# Tuning a nanobody against invasion protein IalB

The target was invasion protein IalB from Phyllobacteriaceae: MEDARIRSGTLSRRASAMRLFTSMGMLFLASGVSPWLSPARAQENLIWHGRAEGGRASLSYGIPNSDYAPLSFSCTNDGKGVTFTYAHEPNQPCEGIKVEVLLQAAEIAVPITTFGFRLELDEEFLLQGRTHLDDRLVDLLTSGETLTVFVEDGSEEYPLDGARAAAMHLIERCKR

The starting nanobody, numbered sequentially along the chain like the target: EVQLVESGGGLVQAGGSLRLSCVASGISLKNKVMAWYRQPPGNERDWVATIVEDFTLIADSVKGRFTVSRDNAKNTLYLQMNSLEPEDTATYYCWDNSGKIWGQGTLVTVSS

Predicted complex (target, then binder):
């Protein structure tokens, strides 16, 4: 079985974690740098969470109440479609780059055509595409299996724990 | 009971071509998401290509040189490799993503 260690170049982006913080004592040096200060480590607590506001619904895998969400699905009040957004920078990024993405969980596979753009504020590159929240996509998101996202420069795996409960508003507003 | 068996690897000169095969038994490849990975010597496995039905994805590093395909009647997955370079030297594996099943691998060596 292949471990989740084989991923796109995003694995090479992990910064070396500082080992356990060293001694303290009269460490004004260490008290100037709090060993318990770990906002970056909170990024490891990604969960599925949903929102429903003003007739709009979304489902995101990320840190609740923050901008960090590697994966999201959102619809508008009109329910005409679902926008898939994936935080991923391809090898040769440019505005409008067309990237095919394949979502898979269990025996369910959903291809989505995406187009890339860079956010102006934080320079994050996003892949965004429209699709329909049909039975296949709903079954994929609620399967409770591992989600694999294939792109042209690799694949990433994400848990689907909690996605069924988090997707309720999205399903009610956008399914079909 | 489910087995994936790769074949077609070997030694080839740079610029040459090879076609790898992966024969499945115990499962039908129709409608499954199948992939090719490769492991260069001393390195981790890297994704190469994915296919489901008629939809394919090819890794950027080999886009335009490699093609993935499937013959449902023979229950066989193929990887066509053209314009091979020494950096393509690796053991190539086929992968059933939903079943989490690897083949045994077939070695490709590209000489300069």

All structures here were computed rather than measured, and each mutation's effect was inferred from how a model rated the predicted interface.

## Across the CDR loops

The first trial put K32N into CDR1, and the binder's hold on the target was predicted to stay about the same. The mutation traded a long, positive side chain for a short, neutral amide. The model could not place either version reliably on IalB, so the starting design remained the reference, the best design so far.

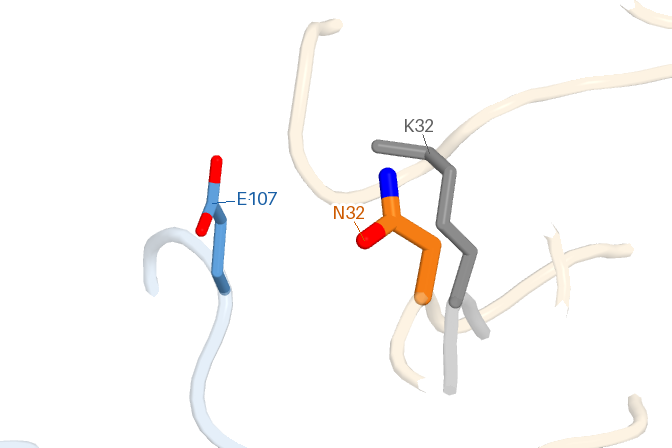
K32N near the target's E107, with the old side chain in gray, the new one in orange and target residues in blue. Only one of the repeated predictions is pictured each time, with dashes for its possible hydrogen bonds; the description keeps to bonds found in a majority of the models.

Next, the binder's CDR3 was altered by N97D, and its predicted grip loosened. Aspartate has nearly the shape of asparagine but carries a negative charge. With no trustworthy pose for either, the loss could not be traced to a contact.

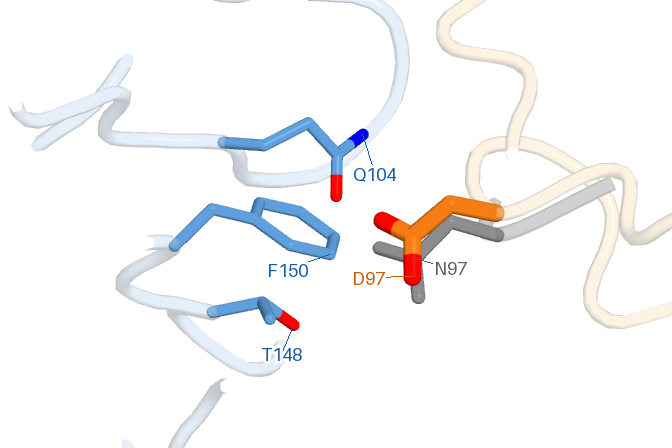
N97D with the target's Q104, T148 and F150.

As far as predicted binding went, V33I in CDR1 was detrimental. Isoleucine added one carbon to a branched, hydrophobic side chain. The binder's placement stayed uncertain, and the mutation was dropped.

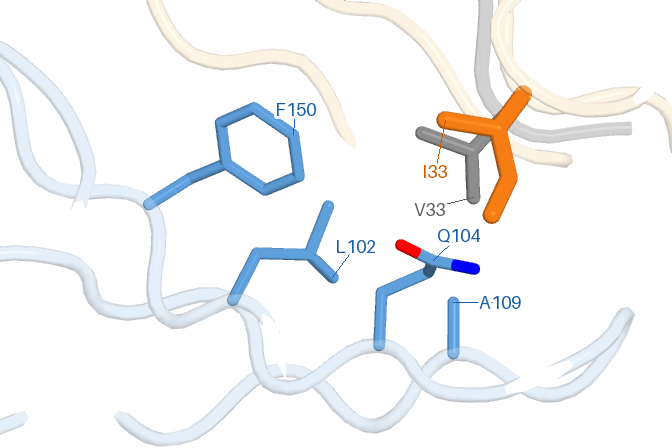
V33I beside the target's L102, Q104, A109 and F150.

The model said T50M, in CDR2, weakened the interface. A short side chain bearing a hydroxyl became a long, flexible, greasy one, but again no dependable pose showed why that mattered.

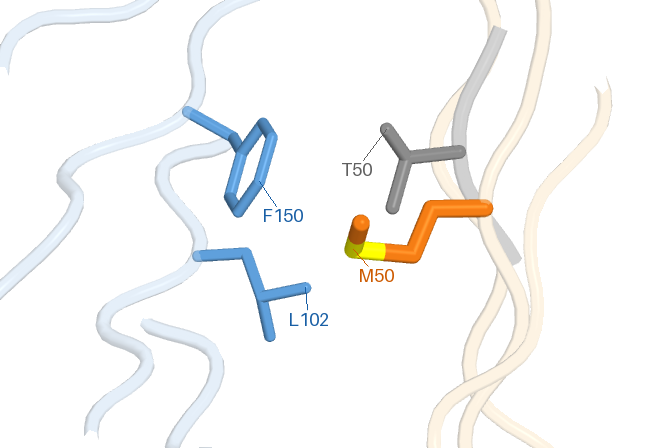
T50M with the target's L102 and F150.

S98K, in CDR3, appeared detrimental to binding in the prediction. Replacing a small serine with a long, charged lysine left the docking unresolved, and the starting design was still the reference.

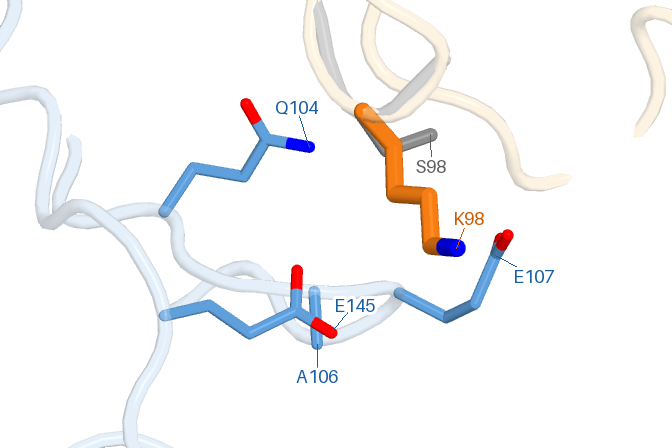
S98K and the target's Q104, A106, E107 and E145.

The predicted outcome for N97A, compared with the reference, was a gain. The binder now settled into a credible pose, with its A97 resting against Q104 on a strand of the target. Alanine offers only a methyl group, where asparagine and aspartate bring larger polar groups that are costly to bury without partners. A reasonable inference was that this spot suited something small and nonpolar. The N97A design became the reference.

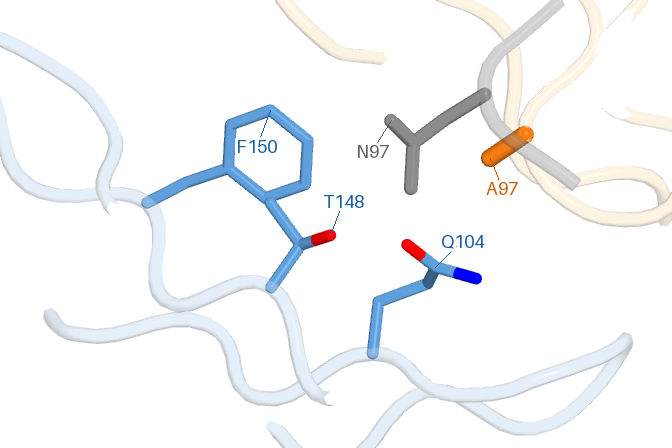
N97A with the target's Q104, T148 and F150.

## CDR2 and CDR3 along the target's strands

With F55V in CDR2, the binder's hold was predicted to loosen sharply. In the reference, the ring of F55 lay against the target's L102 and P111, and with valine the model no longer found a reliable pose. Leucine and proline make a good nonpolar seat for a flat ring. Valine is hydrophobic too, but was probably too short to cover it.

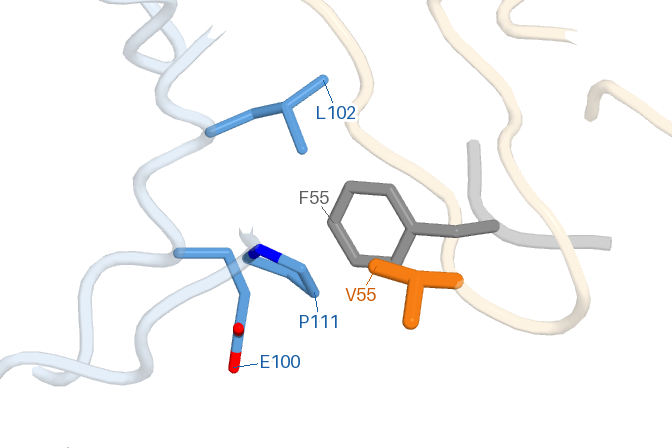
F55V near the target's E100, L102 and P111.

The binder was then altered by T50L and S98L together, and its modelled grip weakened. Its T50 had touched the target's F150, while its S98 sat against the target loop residues A106 and E107. With both leucines, the pose became uncertain. Extra bulk may have been unwelcome, as methionine and lysine had hinted at these positions, but the pair did not reveal which leucine was responsible.

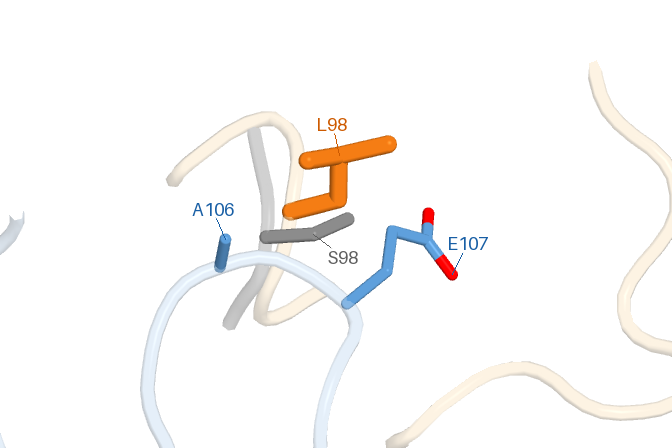
S98L beside the target's A106 and E107.

For predicted binding, the combination of I58T in CDR2 and A97D in CDR3 was highly detrimental. The binder's I58 had only grazed the target's E152, whereas A97 was in contact with Q104, and the double mutant could not be docked with confidence. Aspartate had already fared poorly at 97, which made it the likelier suspect, though I58T was never tested alone.

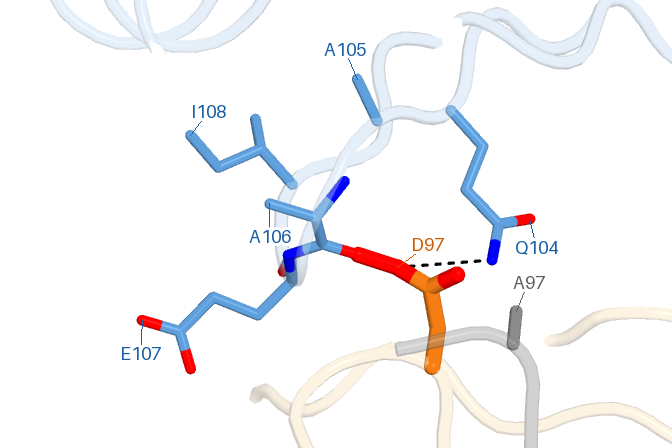
A97D with the target's stretch from Q104 to I108.

According to the model, F55Y greatly strengthened the interface. The binder's Y55 lay against the same target residues as phenylalanine had, L102 and P111. Elsewhere, some contacts disappeared: the binder's V52 left the target's L102, its L57 left E152, and its D60 lost a hydrogen bond to N91. These changes did not explain so large a gain. Tyrosine keeps the ring and adds a hydroxyl, which might suit the watery edge of a nonpolar patch, but no new hydrogen bond was identified. F55Y joined N97A in the reference.

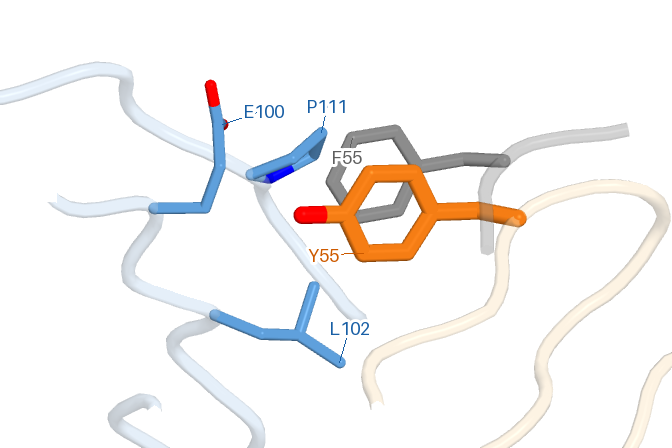
F55Y with the target's E100, L102 and P111.

Y55H appeared highly detrimental to modelled binding. Where the binder's tyrosine had covered the target's L102 and P111, histidine gave no dependable pose. Histidine is aromatic, but its ring is smaller and more polar. Taken with the valine result, this suggested that the patch needed a broad, mostly nonpolar ring, and Y55 stayed.

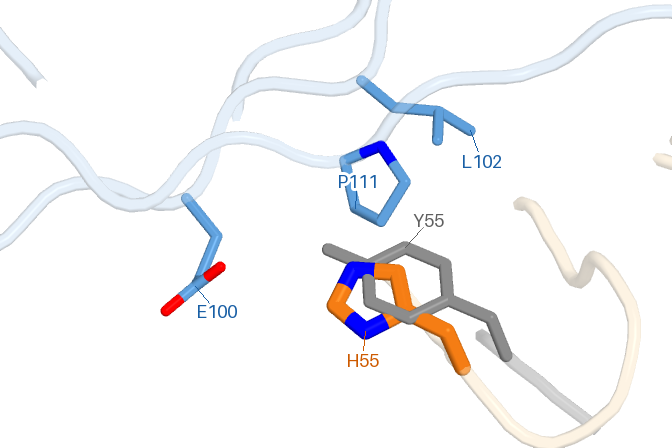
Y55H near the target's E100, L102 and P111.

## Side chains facing Q104 and F150 of the target

The predicted outcome for V33I, tried this time on the reference carrying N97A and F55Y, was a loss. The binder's V33 had touched only the target's Q104, and isoleucine reached E107, I108 and A109 as well. Meanwhile, the binder's framework residue W47 lost contact with the target's S155. The extra carbon may have nudged the binder out of its best seating, so that touching more residues did not mean fitting better.

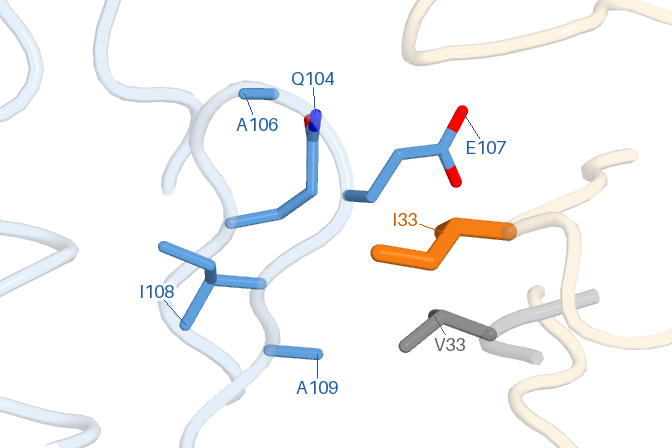
V33I with the target's Q104 and A106 through A109.

With L57I in CDR2, the binder's hold was expected to loosen. Its L57 had rested on the target's F150, and isoleucine kept that contact while adding E100 and V151. The two side chains are the same size, but isoleucine branches closer to the backbone. That shape may have fitted less comfortably, although the contacts alone did not account for the loss. Leucine was retained.

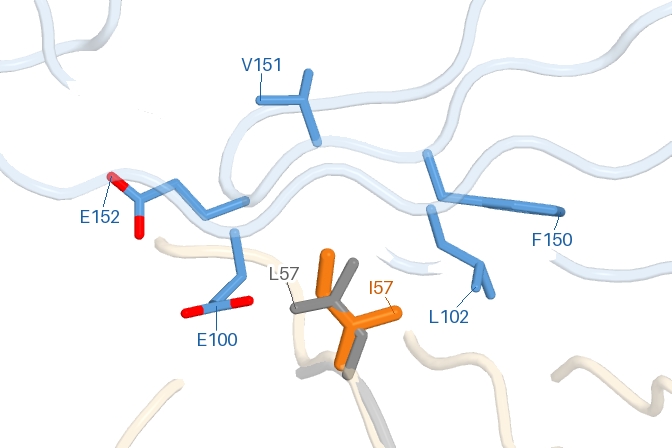
L57I among the target's E100, L102, F150, V151 and E152.

## CDR3 and its neighbors around the target's E107

The binder was altered by S98A, and its predicted grip tightened. Its A98 touched the same target residues as serine, A106 and E107, while the overall pose shifted. The mutation removed only a hydroxyl, so perhaps a plain methyl nestled against this loop more easily than a polar group needing a partner. That reading also fitted the poor showing of the long, charged lysine. S98A was carried into the reference.

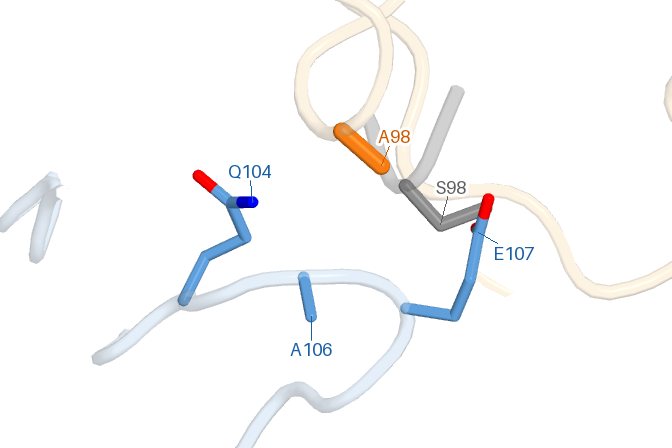
S98A beside the target's Q104, A106 and E107.

Where predicted binding was concerned, A97Y was very detrimental. The contact between the binder's A97 and the target's Q104 gave way to a complex the model could not settle. The residue that had served so well at 55 was probably too large here. Asparagine, aspartate and tyrosine had all fallen short of alanine at 97, consistent with a site that had little room to spare.

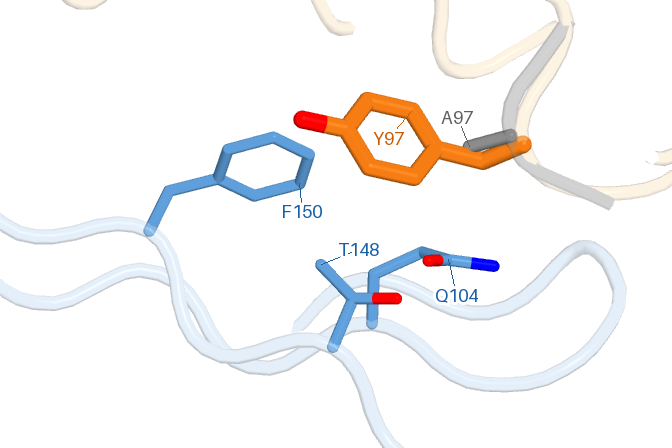
A97Y with the target's Q104, T148 and F150.

The model said G99R and K100R, made together in CDR3, strengthened the interface. The binder's G99 had made no consistent contact, whereas R99 formed a salt bridge with the target's E107. At binder position 100, arginine kept lysine's salt bridge to the target's E157 and also leaned on T146. The pose shifted, and the binder's K32 gave up its own salt bridge to E107, so that glutamate effectively changed partners.

Arginine's flat, charged tip pairs well with carboxylates and can also lie against neighboring side chains, which may explain the gain. Neither mutation was tested alone, so neither could claim the credit. Both entered the reference.

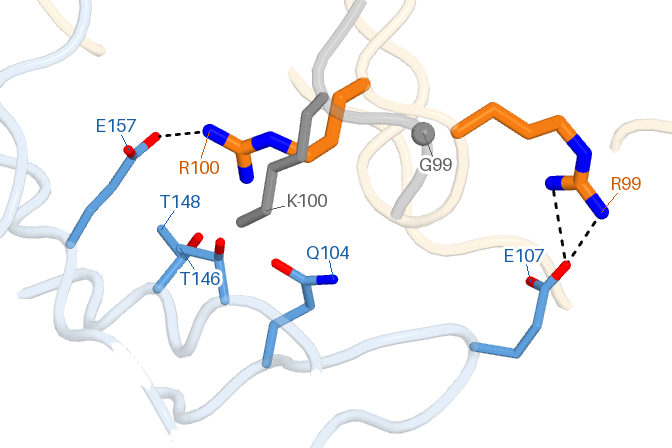
G99R and K100R with the target's Q104, E107, T146, T148 and E157.

V33Q in CDR1 with R100N in CDR3 appeared severely detrimental in the prediction. In the reference, the binder's V33 touched the target's Q104, and its R100 engaged T146 and E157. The double mutant had no reliable pose. Asparagine is short and uncharged and cannot form a salt bridge, while glutamine put a longer, polar group in place of a compact hydrophobic one. Either could have done the damage.

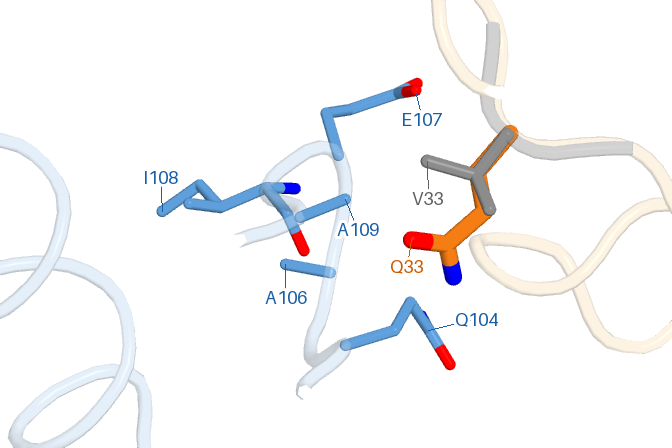
V33Q with the target's Q104 and A106 through A109.

The predicted outcome for V52I in CDR2 with A98P in CDR3, against the reference, was a large loss. The binder's V52 had sat against the target's A109, which isoleucine only brushed, while P98 kept alanine's contacts with the target's A106 and E107. The pose shifted, bringing the binder's W47 and L57 onto the target's V151. At the same time, the binder's W47 lost the target's D153, its T50 lost L102, and its D60 lost a backbone hydrogen bond to D153.

Proline restricts the backbone and isoleucine needs more room than valine, so either might have displaced the binder, with effects reaching the framework. Both were dropped.

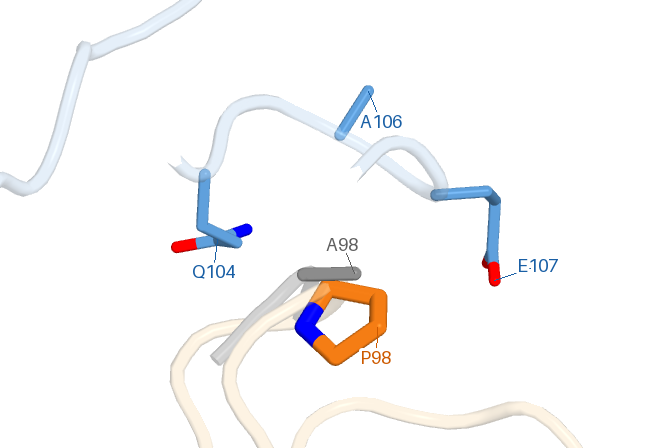
A98P beside the target's Q104, A106 and E107.

## The whole interface

The best design overall carried F55Y, N97A, S98A, G99R and K100R. It was predicted to bind far better than the starting nanobody, and its modelled interface was a confident one.

Its sequence was: EVQLVESGGGLVQAGGSLRLSCVASGISLKNKVMAWYRQPPGNERDWVATIVEDYTLIADSVKGRFTVSRDNAKNTLYLQMNSLEPEDTATYYCWDAARRIWGQGTLVTVSS

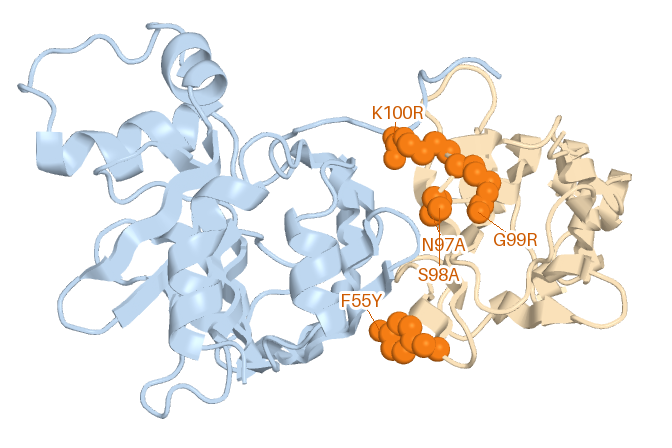
The final complex, with the target in pale blue, the binder in pale orange and side chains that differ from the start as orange spheres.

## What IalB wants from a binder

Much of the modelled interface came from framework residues that were never varied, so their preferences remained untested. The binder's W47 lay across the target's F150 and E152 through S155, and its D60 and S61 made hydrogen bonds at E152 and D153. Its Y37 hydrogen-bonded to the target's S155 and touched I6. Near the target's N terminus, the binder's E44 formed a salt bridge with R13, its R45 made a backbone hydrogen bond with R5, and its W102 and CDR3 residue W95 rested on M1 and I6, respectively.

In the loops, the predictions favored a large aromatic ring at binder position 55, preferably tyrosine, over the target's L102 and P111. They favored alanine at binder positions 97 and 98, against the target's Q104 and its A106 and E107. They also favored arginines at 99 and 100, as a pair, reaching the target's E107 and E157. Around these, the binder's original residues held up best among those tried: V33 on the target's Q104, T50 on L102 and F150, V52 on A109, and L57 on F150.

The predictions argued against a smaller side chain at binder position 55, charge or bulk at 97, lysine at 98, methionine at 50, and isoleucine at 33 or 57. Proline or leucine at 98 and loss of the positive charge at 100 were also suspect, though seen only alongside other mutations. Overall, the model favored a binder that covered IalB's nonpolar patch with a broad ring, kept side chains small where the surfaces came close, and met its glutamates with long, positive ones.